# Designing a minibinder for a Methanobrevibacter winged helix protein

This site asks a binder to combine two kinds of chemistry. Its helices present leucine, isoleucine and methionine among acidic residues, with arginine and lysine further along the surface. A partner must cover the nonpolar groups without stranding the neighboring charges away from water.

The target is a winged helix-turn-helix domain-containing protein from Methanobrevibacter, or possibly one domain of it: MLFDIPLCTIIEDEEISDEELEKLLDELEDLTDEKQDMEIISLLSRSKKRLEVLESLKNENKIPSVISKDINDSSHHISKYLKTLKESGLVVCLNENDKRYRYYSITPKGTKYLNIVKNKK

The starting design is a minibinder of 67 residues with three helices: RRLPFFAADDEEFIYLMLYYAAQDDELMYYMMNKIAAALDDDDDELSDEEFRDALRRGYIEYLRARQ

All structures here are models, and every effect on binding is a computed estimate that no experiment has checked. Each mutant is built on and compared with the template, meaning the best design so far. Replacements always refer to the binder.

## Helix 2 and the flanking loops

Met32Gly removes a helix 2 side chain that rests against target Ser45 and Val117. Predicted affinity decreases, and the mutant has no reliable pose. Glycine can neither fill that space nor support a helix well, and either loss could be responsible.

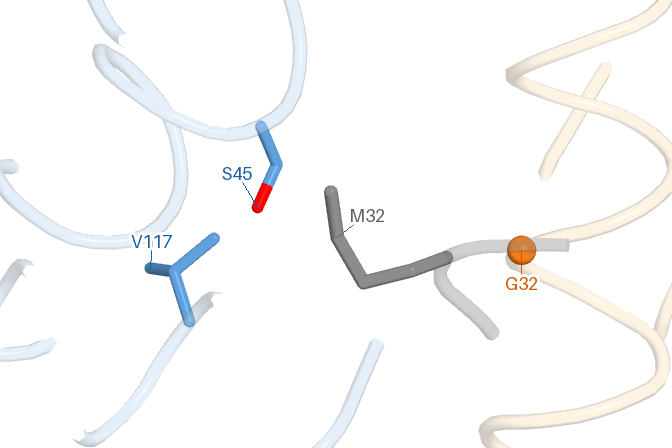
Met32Gly beside target Ser45 and Val117, with the old side chain in gray, the new one in orange and target residues in blue. In every panel, a dashed line is a polar contact in that particular model; a bond that most other predictions lack is treated as absent in the text.

Arg2Glu reverses a charge in the N-terminal loop, where the arginine has no lasting contact with the target. Predicted affinity is essentially unchanged, so the template stays. Glu2 grazes target Phe3 and Ile5. As the binder shifts, its Glu12 meets target Leu25 and its Tyr59 leaves target Leu7. Charge at this loosely engaged position seems to matter little.

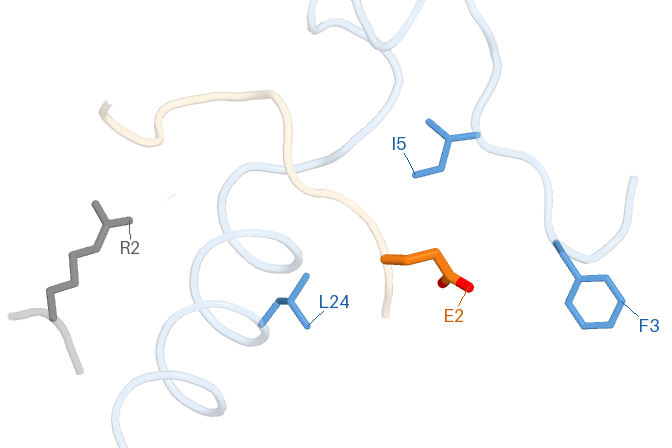
Arg2Glu near target Phe3, Ile5 and Leu24, with the old binder overlaid on the new pose.

Arg2Met, Leu46Gln and Phe51Thr come together. Besides the free Arg2, they alter Leu46, a loop residue whose backbone hydrogen-bonds to that of target Arg46, and Phe51, which lies on helix 3 against target Ser42, Ser45 and Arg46. Predicted affinity decreases. No dependable pose emerges; a small threonine may leave the phenylalanine's patch uncovered, but the three effects cannot be separated.

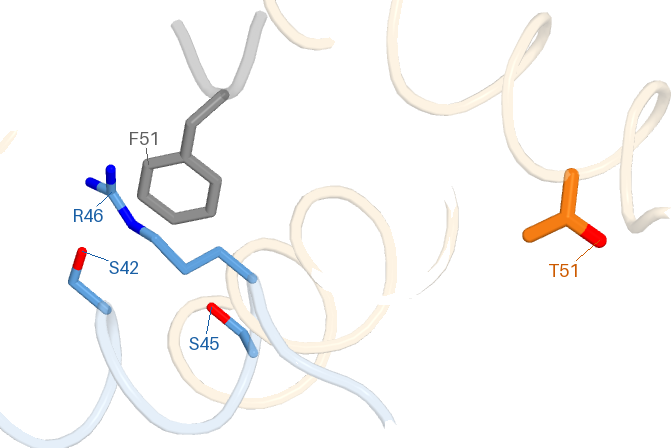
Phe51Thr with target Ser42, Ser45 and Arg46, the mutant superimposed on the earlier design's pose.

Ala22Asp places a charge on helix 1 where alanine brushes target Ile41 and Ile116, while Leu46Tyr enlarges the loop residue paired with target Arg46. The result is a decrease in predicted affinity and an uncertain placement. A carboxylate beside isoleucines could be costly to shield from water, though the tyrosine could also disturb the loop.

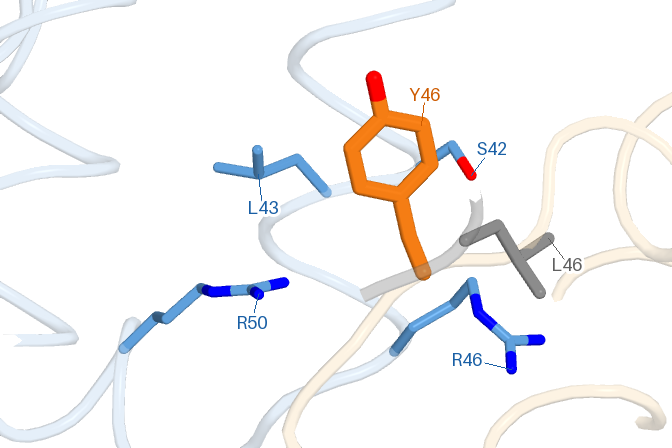
Leu46Tyr among target Ser42, Leu43, Arg46 and Arg50.

Ile14Phe on helix 1 and Asp25Glu on helix 2 lengthen or enlarge residues with no stable target partners. Predicted affinity holds about level, and neither is kept. The pose is unreliable, so this is weak evidence that the positions are tolerant.

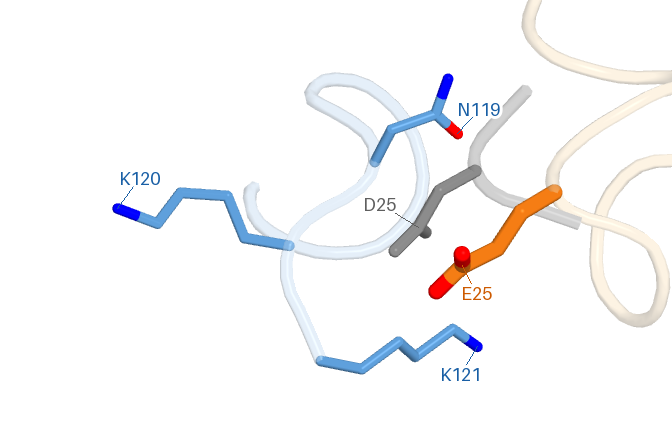
Asp25Glu near target Asn119, Lys120 and Lys121.

## The target's leucine patch and Lys48

Phe6Leu changes a loop residue that skims target Leu25. Its companion, Leu16His, changes a helix 1 residue nestled against target Leu2, Leu24 and Leu28. There is little change in predicted affinity, and the template stands. Neither new side chain holds a contact, and binder Tyr59 loses target Leu7 as the pose moves. The contacts do not explain why giving up this packing costs so little.

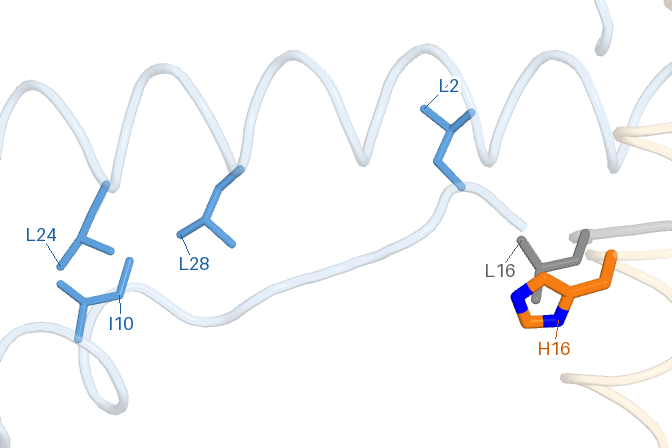
Leu16His with target Leu2, Ile10, Leu24 and Leu28.

Ala22Ser adds a hydroxyl at the edge of target Ile41 and Ile116, and Leu39Ile reshapes a helix 2 residue leaning on target Lys48. Predicted affinity stays about the same, so both are set aside. In an adjusted pose, Ser22 lightly touches target Met38 and Ile41, and Ile39 still meets Lys48. These modest changes appear to preserve much the same fit.

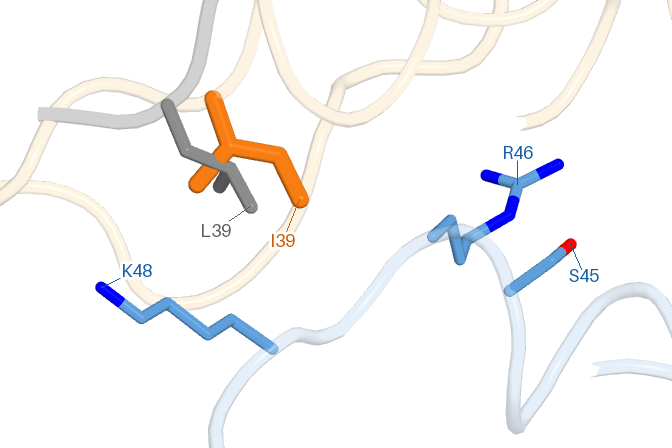
Leu39Ile beside target Ser45, Arg46 and Lys48.

Phe6Tyr adds a hydroxyl to the ring near target Leu25, while Leu39Ala trims the side chain on target Lys48. Predicted affinity increases, and this mutant becomes the template. Neither new residue has a persistent contact, and the shifted binder loses the packing of its Tyr59 on target Leu7. The contacts offer no explanation for the gain, and neither replacement can be credited alone.

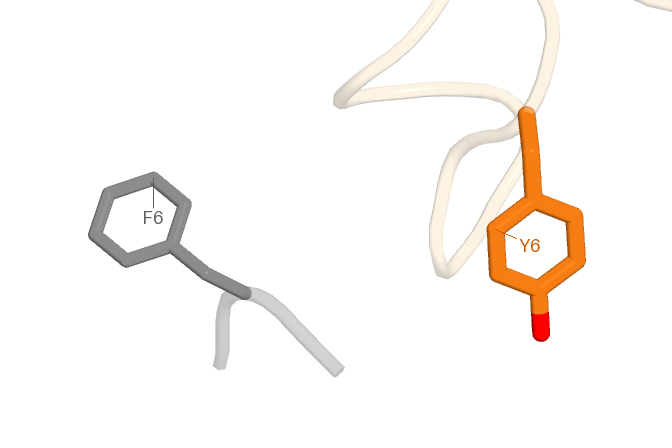
Phe6Tyr with the old binder overlaid on the new pose and no target residue near enough to draw.

## The surface from target Glu34 to Arg46

Met28Ser, Ile35Thr and Leu46Phe alter three points of attachment. On helix 2, Met28 covers target Ile116, Val117 and Asn119, and Ile35 meets target Ser45; Leu46 pairs its backbone with target Arg46. Predicted affinity decreases sharply, and the model cannot settle on a pose. Two smaller, polar residues plausibly strip helix 2 of its packing, although the loop replacement may contribute.

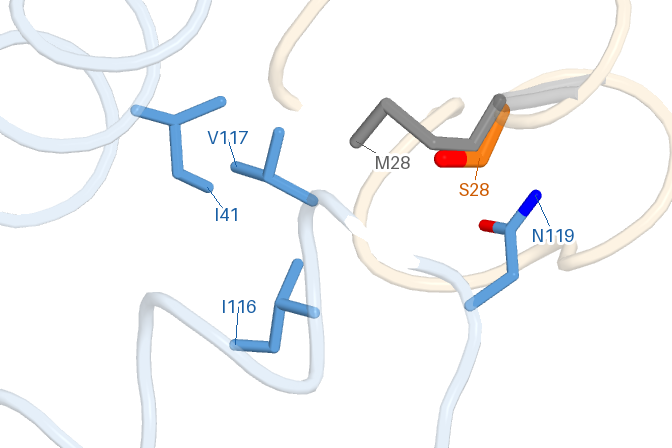
Met28Ser with target Ile41, Ile116, Val117 and Asn119, the mutant superimposed on the earlier design's pose.

Phe51Met substitutes a flexible chain for the ring on target Ser42, Ser45 and Arg46. Predicted affinity barely moves, and the template retains phenylalanine. Met51 keeps only Arg46, but the pose shifts so that binder Tyr15, Tyr19 and Glu45 gain target Ser42, Met38 and Ser47, respectively. These gains may offset the smaller footprint.

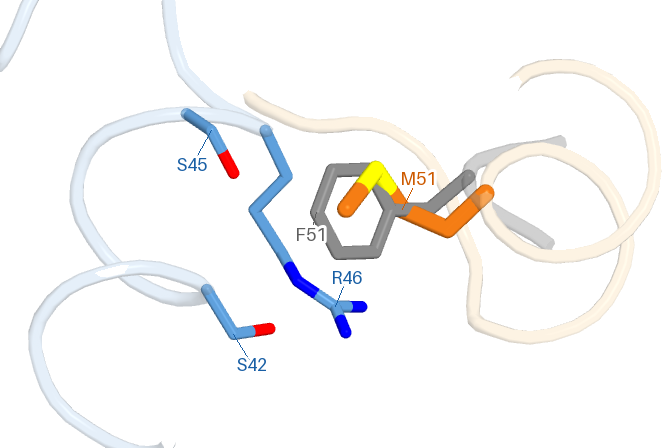
Phe51Met at target Ser42, Ser45 and Arg46, with the old binder overlaid on the new pose.

Tyr15Phe removes the hydroxyl from a helix 1 ring lying against target Lys35 and Met38. This brings an increase in predicted affinity and a new template. Phe15 keeps both partners and reaches target Leu28, Leu31 and Glu34, while binder Tyr20 gains target Leu7 in the altered pose. Without a hydroxyl that needs water or a hydrogen-bond partner, the ring can probably settle further among the nonpolar groups.

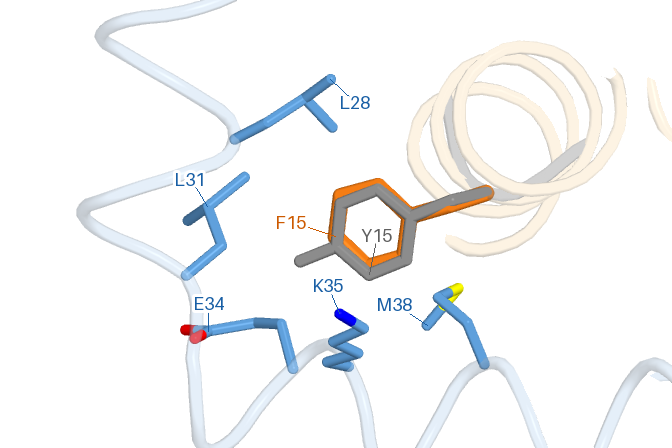
Tyr15Phe among target Leu28, Leu31, Glu34, Lys35 and Met38, with the old binder overlaid on the new pose.

Tyr19Lys puts a positive charge on helix 1 where the ring rests on target Glu34. It comes with Phe51Met, at the Ser42, Ser45 and Arg46 patch. Predicted affinity decreases. Lys19 forms a salt bridge to Glu34, Met51 touches Arg46, and binder Glu45 gains target Ser47. However, the binder moves, separating its Phe15, Tyr20 and Tyr59 from target Leu28, Leu7 and Ile11. The lost packing probably outweighs the ion pair.

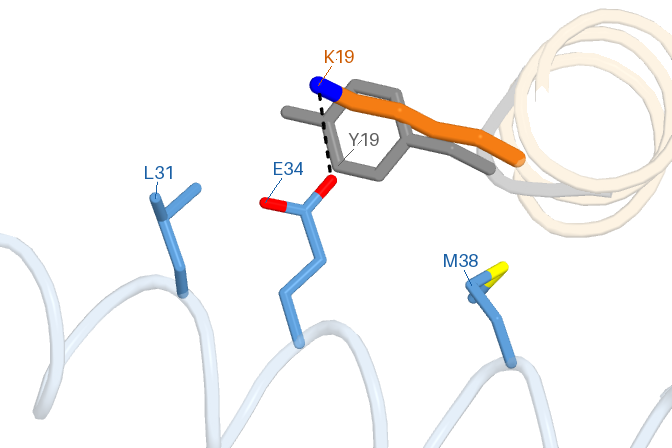
Tyr19Lys beside target Leu31, Glu34 and Met38.

Tyr19Lys, again replacing the ring on target Glu34, is next paired with Asp40Glu, at a helix 2 position with no regular contact. Here too predicted affinity decreases. The salt bridge forms and Glu40 stays free. Binder Phe15 trades target Leu28 for Phe3, while binder Leu18 and Tyr20 lose target Ile41 and Leu7. Lysine is never tested alone, but the repeated pattern suggests that the tyrosine helps seat helix 1 in a way the charge cannot.

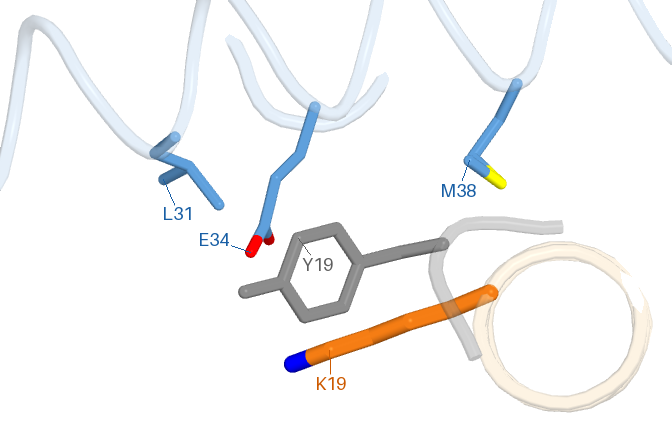
Tyr19Lys, from the mutant that also carries Asp40Glu, near target Leu31, Glu34 and Met38.

## The rim of the interface and its neighbors

Asp41Glu on helix 2 and Tyr62Gln on helix 3 change residues that make no sustained target contact. Predicted affinity is about equal to the template's, and neither is adopted. Both new residues also stay clear of the target, which likely accounts for the indifference.

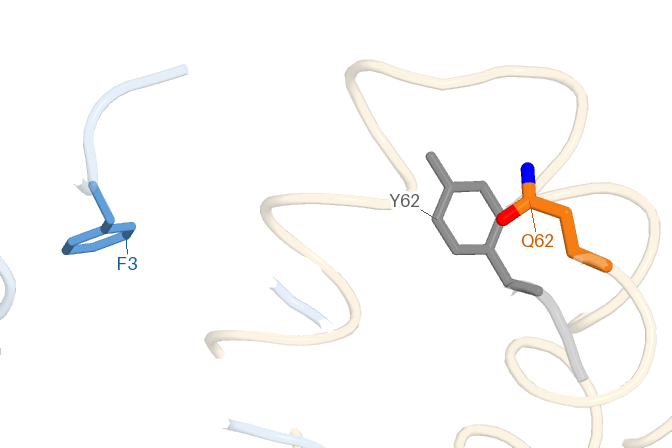
Tyr62Gln near target Phe3.

Met17Arg charges a helix 1 position that grazes target Leu7 and Ile10, and Tyr29Leu changes a helix 2 residue just touching target Asn119. A decrease in predicted affinity follows. In the shifted pose, Arg17 lies against target Ile11 and hydrogen-bonds to its backbone, while Leu29 remains marginal. One hydrogen bond may not repay bringing a charge onto this nonpolar patch, though losing the tyrosine could also matter.

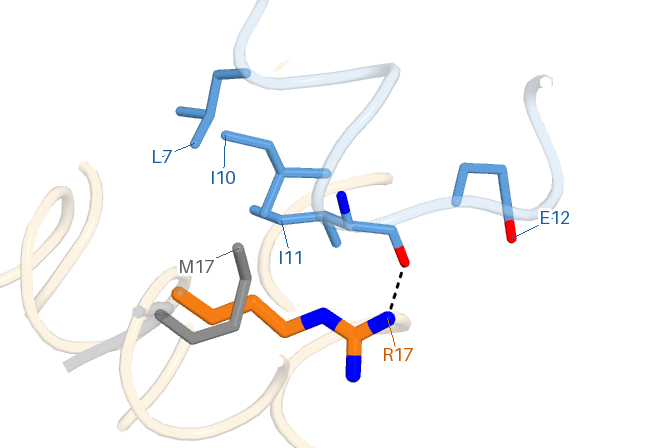
Met17Arg with target Leu7, Ile10, Ile11 and Glu12.

Ala22Met, Tyr29Ser and Asp40Glu change three loosely engaged positions. Ala22 skims target Met38, Ile41 and Ile116, Tyr29 skims target Asn119, and Asp40 has no steady partner. Predicted affinity increases, and all three enter the template. Met22 reaches across target Asp37 and Ile41, Ser29 hydrogen-bonds to the backbone of target Lys120, and Glu40 brushes target Lys48.

The pose also shifts. Binder Arg2 meets target Ser17, Leu3 pairs its backbone with target Ile16, and Phe5 rests on that same isoleucine, while binder Phe15 and Phe51 give up target Leu28 and Ser45. Methionine may fill space that alanine and serine leave open, but the gain belongs to the group.

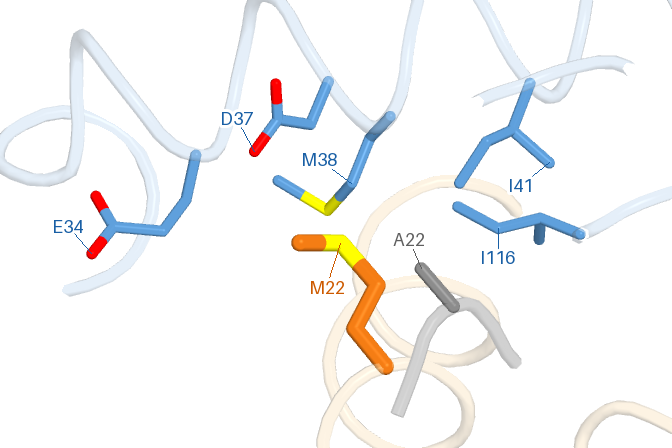
Ala22Met among target Glu34, Asp37, Met38, Ile41 and Ile116.

Asp42Ala removes a charge from a loop position without a fixed target partner, and Phe51Met replaces the ring now resting on target Ser42 and Arg46. Predicted affinity increases, so both are kept. Ala42 stays free and Met51 retains both partners, while binder Met32 gains target Ile41 and binder Glu40 settles onto target Lys48. Less repulsion in the acidic loop may help helix 2 sit closer. Since Phe51Met alone was neutral on an earlier template, the gain could reflect Ala42, the pair or the changed surroundings.

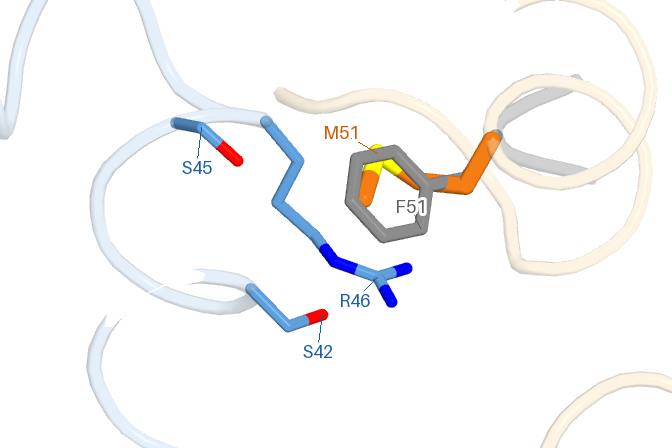
Phe51Met, from the mutant that also carries Asp42Ala, beside target Ser42, Ser45 and Arg46.

## What the target asks of a binder

That mutant is the best design overall, with a confidently modeled interface and a large increase in predicted affinity over the start. It carries Phe6Tyr, Tyr15Phe, Ala22Met, Tyr29Ser, Leu39Ala, Asp40Glu, Asp42Ala and Phe51Met.

Its sequence is: RRLPFYAADDEEFIFLMLYYAMQDDELMSYMMNKIAAAAEDADDELSDEEMRDALRRGYIEYLRARQ

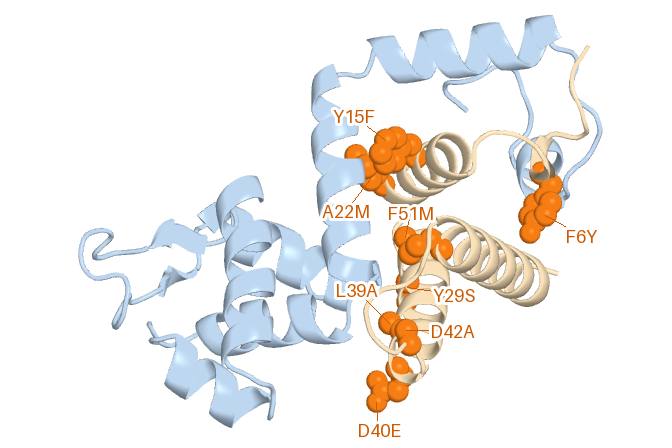
The final complex, with the target in pale blue, the binder in pale orange and side chains that differ from the start as orange spheres.

The predictions favor a broad nonpolar and aromatic face on binder helix 1. Phenylalanine at 15, against target Lys35, Met38 and Glu39, is the only gain traced to a single replacement. Tyr19 covers target Phe3, Leu31, Glu34 and Met38, while Leu18 and Met22 meet target Ile41. Binder Met17, Tyr20 and, from helix 3, Tyr59 share the patch around target Leu7. Leu16 also packs, but appears more replaceable.

Helix 2 seems to need substantial nonpolar side chains at 28, 32 and 35, facing target Ile116, Val117 and Ser45, with the firmest evidence at Met32. Position 51 accepts phenylalanine or methionine. The backbone at 46 pairs with target Arg46, and leucine is the cautious choice there, since every alternative comes in a multiple mutant with lower predicted affinity.

Charge fits around the rim, where binder Asp25, Glu40, Asp44, Glu45 and Asp48 form modeled salt bridges with target Lys121, Lys48, Lys80, Arg50 and Arg46, respectively. The predictions argue against shrinking the helix 2 packing residues and, less directly, against charges at binder positions 17, 19 and 22, even where a new salt bridge or hydrogen bond is on offer.